# Nanobody design against a bacterial plasmid stabilization protein

The target is a bacterial plasmid stabilization protein: MRVLIFDKSFRRALKRCCKNRPKLQAKVLETLSQLEIDPFSPILKAHKLQGELQGLWSCSVEYDFRIVFYFQKLEDEEEEAIVLVDVDTHDEVY

The starting nanobody binder, numbered sequentially like the target, is: QVQLVESGGGLVQTGDSLRLSCAASGRTFSIFAMGWFRQAPGKERELVAAIFIDLGFTYYADFAKGRFTISRDNAKNMLYLRMSSLKPEDTAVYYCAAGTSARYFGGPEGYDYWGQGTQVTVSS

A model of the two together, with the target as the first chain:
């Protein structure tokens, strides 16, 4: 399983978007569990971001909620860690 | 590498309040979730409440909602369970638990570290 690292920005974003929303909190926990197992699982719909966000990845929690992360090599780990940096709402059409 | 020590249990009367404490020490930076479990004689260990430290999420079993509050003091590495409106059915050994994985399933298998437990007895 991959190591998850929670950036302060990610923790702040979750407080804003998920406070008092237990169904969404459960989906976030499920998504984080799947990221630990396999970030490339088709269920996550993970993809690389482009342009100014190059080097970052996005995966789906639900329609309007995505997690933004990047991979970081750690010493003594077989697999790269996942650094969680933001939650993004998919409120724009494109 | 994480040690958990519970305190605050005891004998109380129906309707009383009680606060349980759990001191965490060792490699506490690796803890993803902490929770309280309870086990009555002849029953399986069951989740009472959990807190997901980095996420700030809390979860309560149905029997605990509205009566129990989980909280954490990050500076002191303390986990608390404030129990109010206690009933004889709440009589159990209460355990503090900590886990290092996002795999939370509402059961004990998601938790890697356990305290020795503290007895709570609620008389009628």
């Amino acid at each position: 399983m991959r190591v998850l690292i929670f950036d302060k920005s990610f923790r702040r974003a979750l407080k804003r978007c998920c406070k008092n929303r237990p169904k969404l909190q459960a989906k976030v926990l499920e998504t984080l569990s799947q990221l630990e197992i396999d970030p490339f699982s088709p269920i996550l719909k993970a993809h690389k971001l482009q342009g100014e966000l190059q080097g970052l990845w996005s995966c789906s929690v639900e329609y309007d909620f995505r997690i933004v992360f990047y991979f970081q090599k750690l010493e003594d780990e077989e697999e790269e860690a996942i650094v969680l940096v933001d939650v993004d709402t998919h409120d724009e059409v494109y | 590498q994480v040690q958990l020590v519970e305190s605050g249990g005891g004998l109380v009367q129906t309707g009383d309040s009680l606060r349980l404490s759990c001191a965490a020490s060792g490699r506490t930076f690796s803890i993803f979730a902490m929770g309280w479990f309870r086990q009555a004689p002849g029953k399986e260990r069951e989740l009472v409440a959990a807190i997901f430290i980095d996420l700030g999420f809390t979860y309560y079993a149905d029997f605990a909602k509205g009566r129990f509050t989980i909280s954490r003091d990050n500076a002191k590495n303390m986990l608390y369970l404030r129990m109010s409106s206690l009933k004889p059915e709440d009589t159990a050994v209460y355990y503090c638990a900590a886990g290092t994985s996002a795999r939370y399933f509402g059961g004990p298998e998601g938790y890697d570290y356990w305290g020795q437990g503290t007895q709570v007895t609620v008389s009628s």

All structures and binding effects described here are predicted by computation rather than measured in a laboratory.

## Leu55Val + Ala102Tyr

In the binder's CDR2, Leu55 lies against target Phe6, Leu14 and Leu32. In CDR3, Ala102 touches target Leu32 and makes a backbone hydrogen bond with Glu36. Replacing both is predicted to be deleterious, so the starting design remains the running best. The mutant has no reliable pose, leaving the cause unclear.

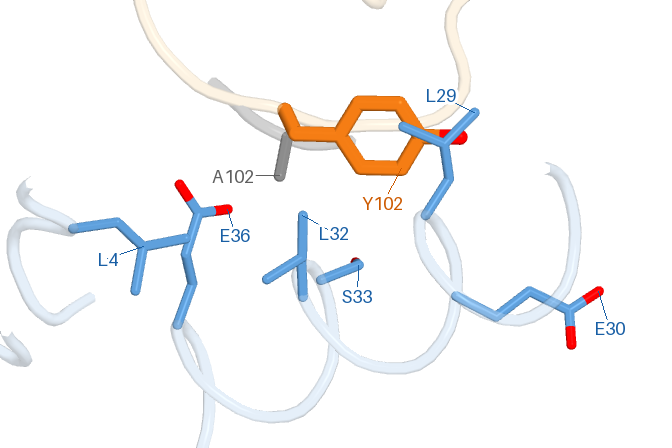
Ala102Tyr is overlaid on the earlier pose near target Leu4, Leu32 and Glu36, with the old side chain gray, the new one orange and target residues blue. These views use one predicted model apiece and draw its polar contacts as dashes; some don't hold up in repeat predictions, and the text doesn't count them.

## Phe32Lys + Ala102Tyr

The same replacement of Ala102 is paired with a change to CDR1 Phe32, which contacts target Phe6 and Leu29. Predicted binding is stronger, and this mutant becomes the running best. The pose shifts: Lys32 forms a salt bridge with target Glu36, while Tyr102 covers target Leu4, Phe6, Leu29, Leu32 and Glu36. Charge pairing and burial of a ring on a largely nonpolar surface may both contribute.

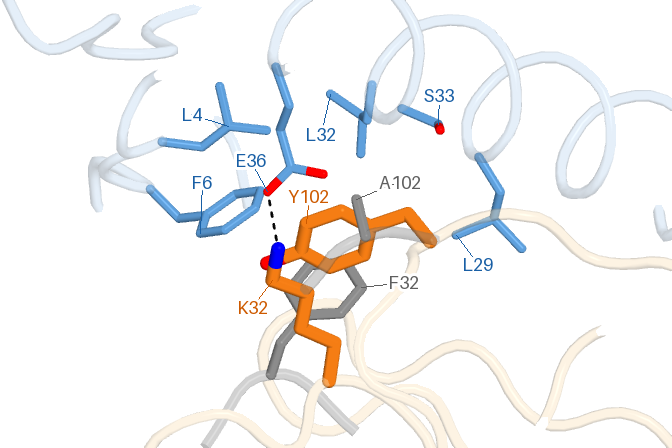
Phe32Lys + Ala102Tyr is shown with target Phe6, Leu29, Leu32 and Glu36.

## Ser101Gly

After that shift, CDR3 Ser101 has no persistent contact with the target. The glycine mutant ranks lower and is dropped. Gly101 makes no lasting contact either, but binder Asp54 loses its packing against target Phe6. Added loop flexibility might disturb the fit indirectly.

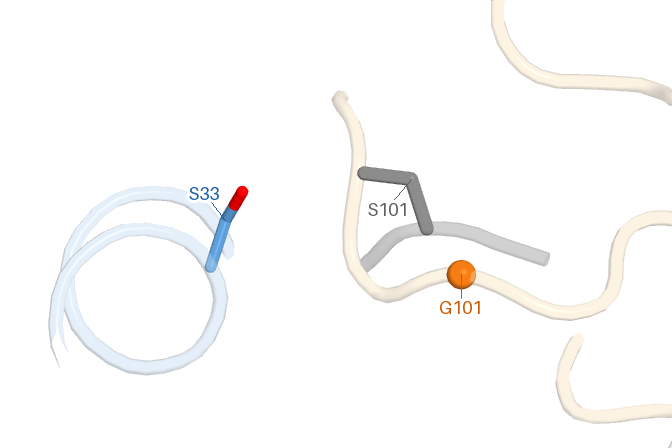
Ser101Gly is shown beside target Ser33.

## Phe57His + Tyr102Ser

CDR2 Phe57 sits among target Leu14, Cys18, Gln25, Val28 and Leu29, while binder Tyr102 covers the patch around target Leu4 and Leu32. Predicted affinity decreases sharply, and both changes are discarded. No dependable pose emerges, plausibly because smaller, more polar side chains replace two well-packed rings.

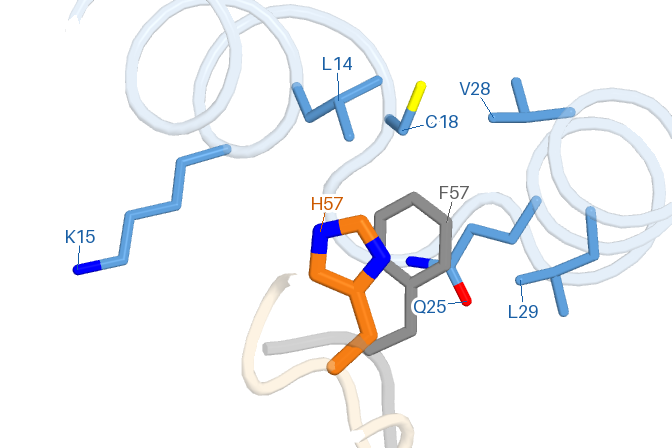
Phe57His is overlaid on the earlier pose near target Leu14, Val28 and Leu29.

## Tyr102Phe + Tyr104Phe

Two CDR3 tyrosines lose their hydroxyls: Tyr102, on the target's Leu4 and Leu32 patch, and Tyr104, which only grazes target Leu29. The pair is predicted to be beneficial and joins the running best. Phe102 keeps the earlier contacts and adds target Ser33, whereas Phe104 has no stable contact. A less polar ring may suit the patch, although neither change is tested alone.

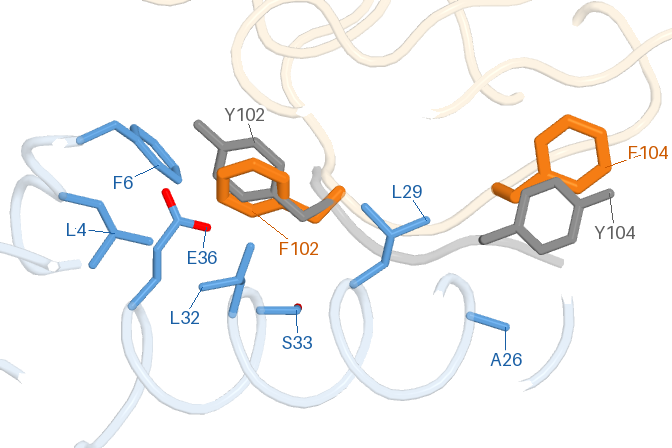
Tyr102Phe + Tyr104Phe is shown with target Leu4, Leu29, Leu32 and Ser33.

## Phe52Met

CDR2 Phe52 rests on Leu29 in a target helix. With methionine there, predicted binding is much weaker, so phenylalanine stays. Met52 still touches that leucine, and the contacts do not explain the loss. The rigid ring may help support the binder's own loops.

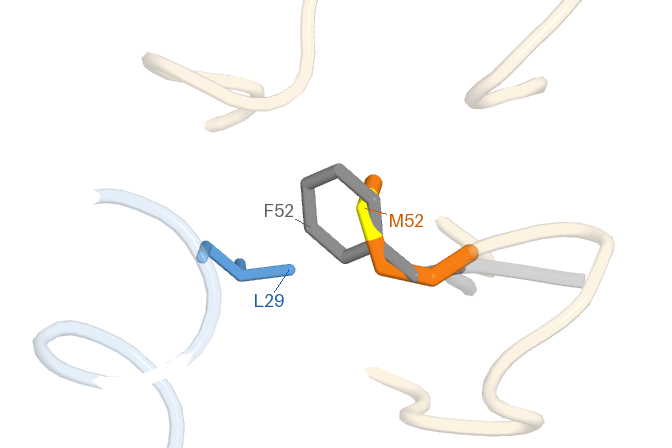
Phe52Met is shown against target Leu29.

## Phe57Asn + Arg103Leu

Binder Phe57 occupies the site around target Leu14 and Val28, while CDR3 Arg103 merely brushes target Ser33. This mutant ranks far lower and is set aside. Its pose is uncertain. A small amide seems a poor substitute for a ring among hydrophobic residues, but losing the arginine may also matter.

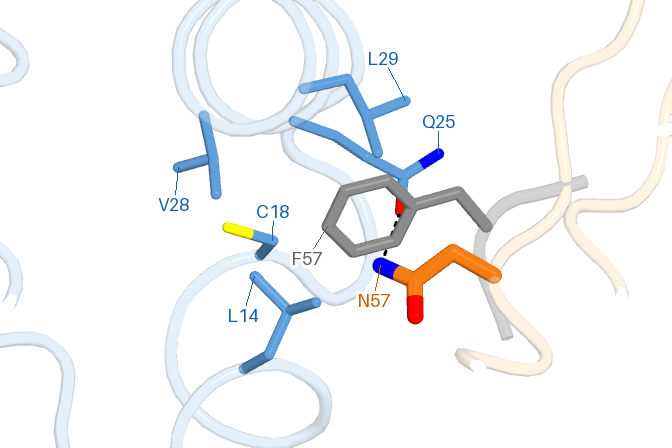
Phe57Asn is shown near target Leu14, Val28 and Leu29.

## Leu55Met

Binder Leu55 now contacts target Phe6, Leu14, Leu29 and Leu32. Methionine is predicted to be strongly deleterious and is not kept. No convincing pose remains. Since both residues are hydrophobic, the site probably depends on leucine's particular length and branching.

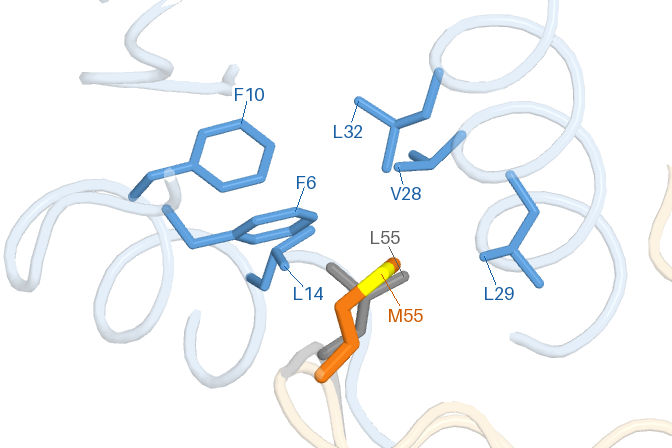
Leu55Met is shown among target Phe6, Leu14, Leu29 and Leu32.

## Tyr59Leu + Phe102Tyr

CDR2 Tyr59 lightly touches target Gln25, Ala26 and Leu29, and binder Phe102 spans the patch from target Leu4 to Glu36. Predicted affinity falls steeply, leaving the running best unchanged. Leu59 only grazes target Ala26. Tyr102 gains a backbone hydrogen bond with target Glu36 but loses Leu29 and Ser33. Binder Lys32 also loses its salt bridge, and binder Leu55 leaves target Leu29, suggesting a general loosening.

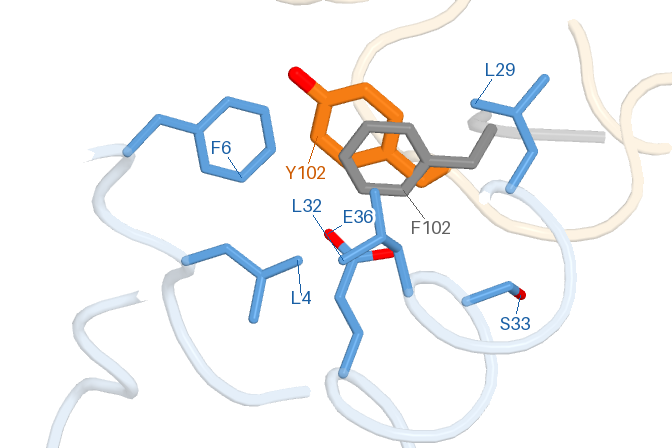
Phe102Tyr is shown with target Leu4, Leu32 and Glu36.

## Lys32His + Phe52Met + Phe57Gln

Binder Lys32 pairs with target Glu36, Phe52 rests on target Leu29, and Phe57 contacts the target's Leu14 and Val28 site. The triple mutant ranks far lower and is abandoned. It has no trustworthy pose. Phe52Met is already costly alone, and a mostly neutral histidine and a polar glutamine may further erode charge pairing and packing.

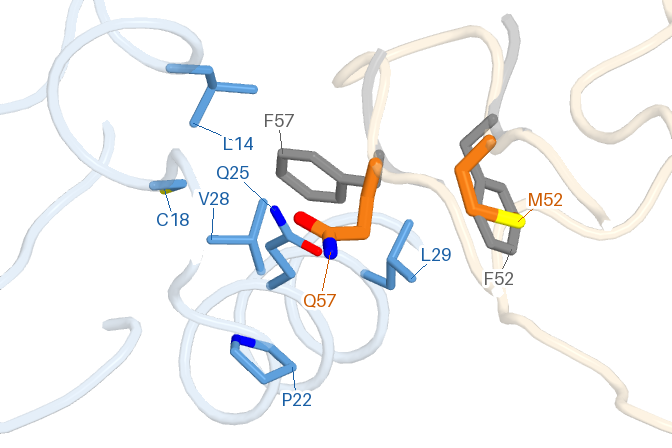
Phe52Met + Phe57Gln is overlaid on the earlier pose near target Leu14, Val28 and Leu29.

## Lys32Arg + Asp54Asn

Binder Lys32 supplies the salt bridge to target Glu36, and CDR2 Asp54 lies against target Phe6. Predicted binding is much weaker after these conservative changes, and neither is retained. Arg32 preserves the bridge and Asn54 the packing, so the contacts offer no explanation.

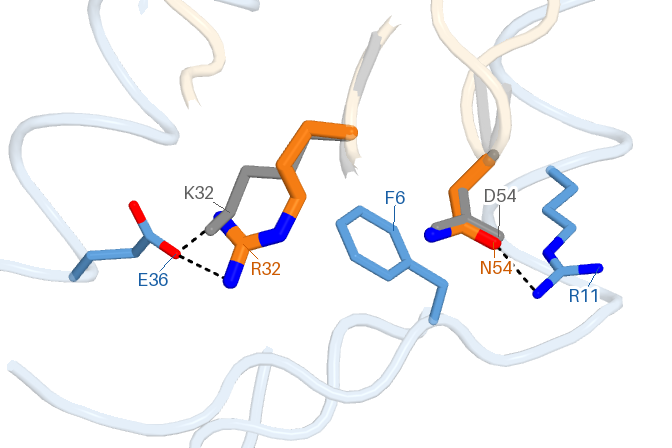
Lys32Arg + Asp54Asn is shown with target Phe6, Arg11 and Glu36.

## Tyr59Phe

This change removes the hydroxyl from binder Tyr59, which skims target Gln25, Ala26 and Leu29. Predicted affinity increases, making this the running best. Phe59 packs against those helical residues and target Pro22, probably because the ring can settle closer without burying a polar group. Binder Arg103 gains packing and a salt bridge with target Glu30, while binder Leu55 loses target Leu29 and Leu32.

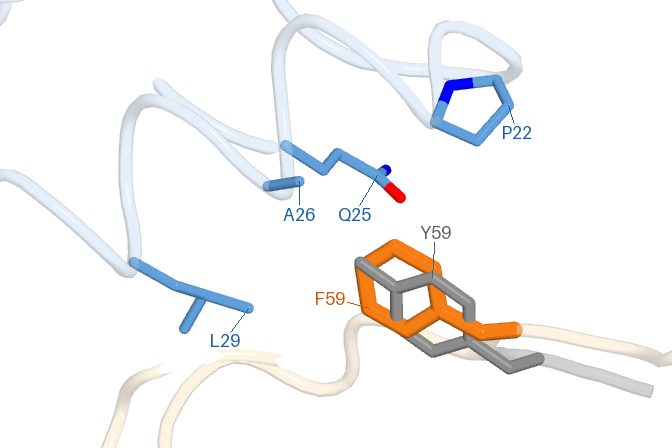
Tyr59Phe is shown against target Pro22, Gln25, Ala26 and Leu29.

## Leu55Val + Thr58Ile + Phe59Tyr

Within CDR2, Leu55 contacts target Phe6 and Leu14, Thr58 grazes target Gln25, and Phe59 lies along the helix bearing that glutamine. Together the changes are predicted to be deleterious and are not carried forward. Val55 keeps both partners, Ile58 has no lasting contact, Tyr59 only skims the helix, and binder Arg103 loses target Glu30. The restored hydroxyl likely contributes, given the benefit of removing it alone.

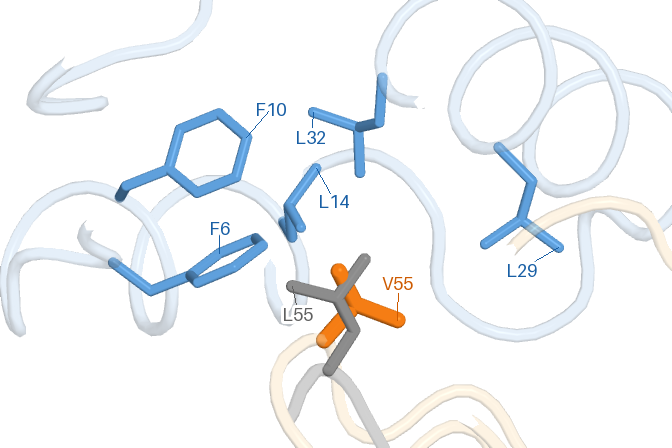
Leu55Val is shown near target Phe6 and Leu14.

## Leu55Val + Phe102Tyr

Binder Leu55 touches target Phe6 and Leu14, and binder Phe102 covers the target's Leu4 and Leu32 patch. The mutant ranks far lower, so the running best stands. Val55 now contacts target Arg11 and Leu14. Tyr102 leaves the patch, packing on target Arg11 and forming a backbone-to-backbone hydrogen bond with target Phe6. The shorter valine may anchor the pose less well, though its effect is not isolated.

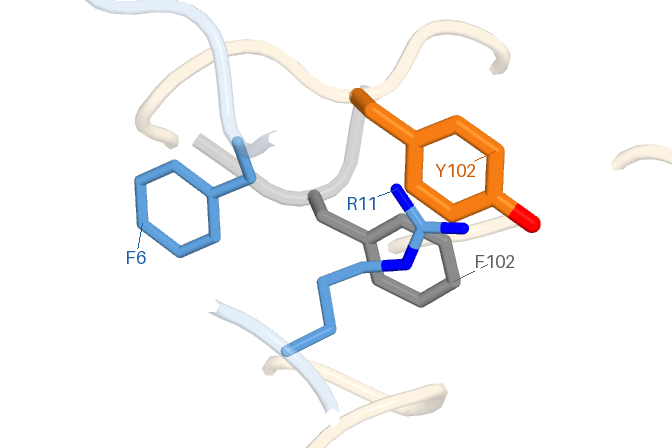
Phe102Tyr is shown near target Phe6 and Arg11, with the old binder overlaid on the new pose.

## Asp54Ile + Phe102Tyr + Pro108Val

Binder Asp54 touches target Phe6 and has a backbone hydrogen bond with target Arg11. Binder Phe102 covers its usual patch, and CDR3 Pro108 has no persistent target contact. Predicted binding is stronger, and all three changes enter the running best. Ile54 keeps the packing without the hydrogen bond, Tyr102 retains every partner except target Leu29, and Val108 makes no lasting contact. Isoleucine may suit target Phe6 better than a charged aspartate, but no single change can be credited.

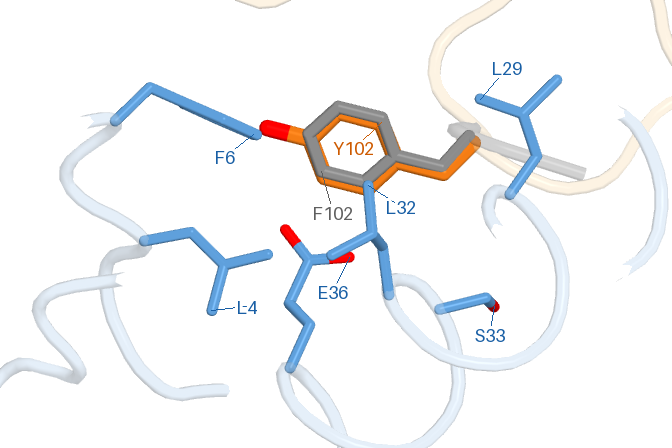
Phe102Tyr is shown with target Leu4, Phe6, Leu32 and Glu36.

## Lys32Arg + Phe57Leu + Thr58Ser

Binder Lys32 bridges to target Glu36, Phe57 contacts target Leu14, Gln25, Val28 and Leu29, and Thr58 brushes target Gln25. Predicted affinity decreases greatly, and the mutant is dropped. Its pose is unresolved. Leucine may not fill the ring's space, although Lys32Arg also appears in an earlier unfavorable mutant.

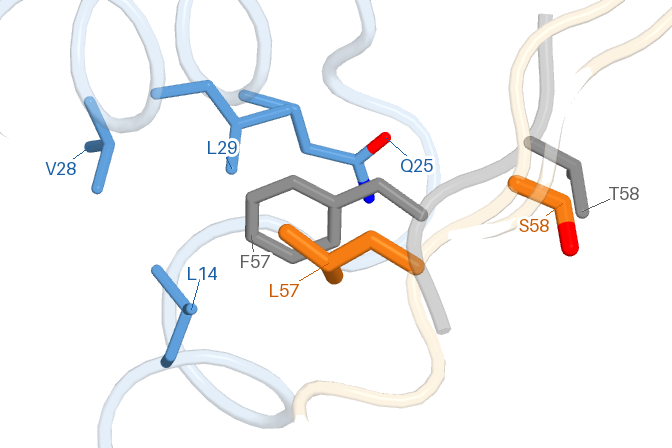
Phe57Leu + Thr58Ser is shown near target Leu14, Gln25, Val28 and Leu29.

## Ile54Asp + Tyr102Ala

Two binder positions revert to their starting residues: Ile54, against target Phe6, and Tyr102, against target Leu4, Phe6, Leu32, Ser33 and Glu36. The reversion is predicted to be highly deleterious and is discarded. No reliable pose is found, perhaps because alanine leaves the patch exposed while a charge returns beside target Phe6.

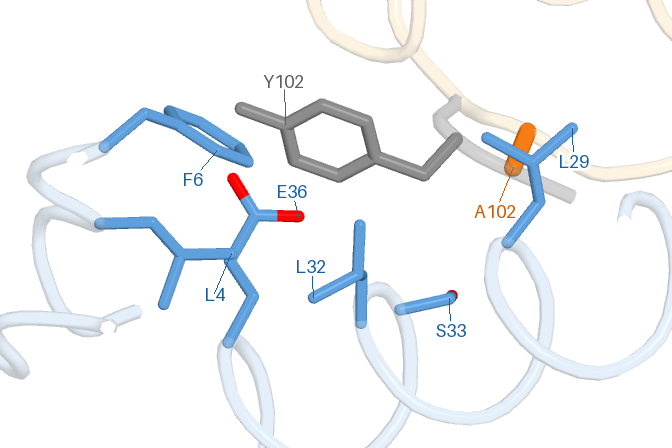
Tyr102Ala is overlaid on the earlier pose near target Leu4, Phe6 and Leu32.

## Tyr102Gly + Arg103Leu

Binder Tyr102 covers that same patch, while Arg103 now only grazes target Leu29, Glu30, Ser33 and Gln34. Predicted binding is far weaker, and the running best is retained. The mutant lacks a credible pose. Glycine removes the ring and probably loosens CDR3, though the arginine's share cannot be separated.

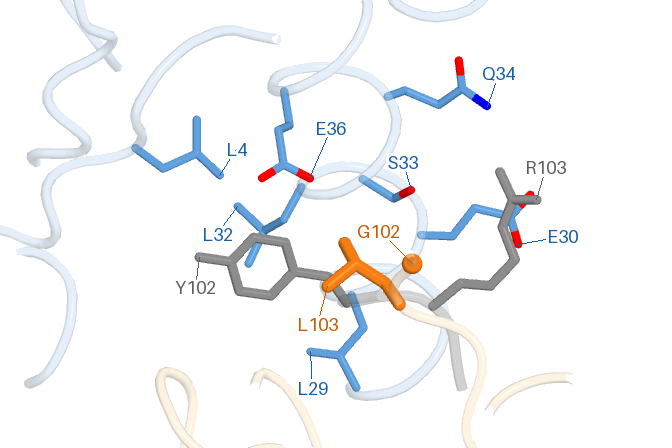
Tyr102Gly + Arg103Leu is overlaid on the earlier pose near target Leu4, Glu30, Leu32 and Ser33.

## The final design and the target's preferences

The overall best carries Phe32Lys + Asp54Ile + Tyr59Phe + Ala102Tyr + Tyr104Phe + Pro108Val. It ranks far higher than the start, and its interface is predicted with confidence.

Its sequence is: QVQLVESGGGLVQTGDSLRLSCAASGRTFSIKAMGWFRQAPGKERELVAAIFIILGFTFYADFAKGRFTISRDNAKNMLYLRMSSLKPEDTAVYYCAAGTSYRFFGGVEGYDYWGQGTQVTVSS

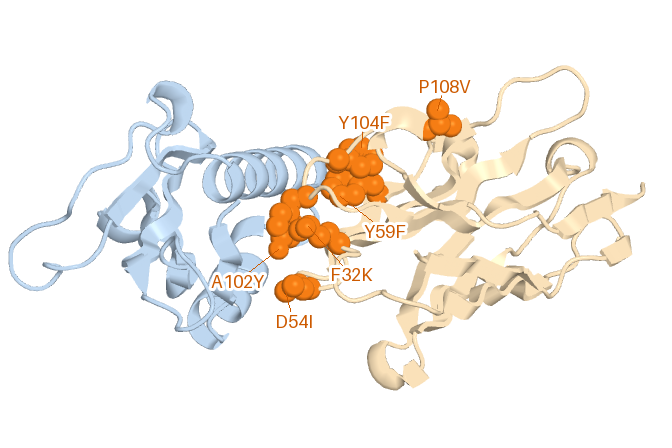
The whole final complex is shown with the target pale blue, the binder pale orange and side chains that differ from the start as orange spheres.

The predictions favor hydrophobic coverage of the target's helical surface and adjoining strand, with binder Lys32 pairing with target Glu36. In CDR2, they favor Phe52 on target Leu29, Leu55 on target Phe6 and Leu14, Phe57 near target Leu14 and Val28, and Phe59 along target Pro22 to Leu29. Binder Ile54 against target Phe6 is supported only in combination. Binder position 102 appears to need an aromatic ring over target Leu4, Phe6 and Leu32, with tyrosine or phenylalanine serving according to context.

The clearest changes to avoid in the binder are methionine at 52 or 55, glycine at 101 and a return to tyrosine at 59. On the less direct evidence of combined changes, the predictions also disfavor valine at 55, replacing Lys32 or Phe57, leucine at 59 or 103, and small side chains at 102.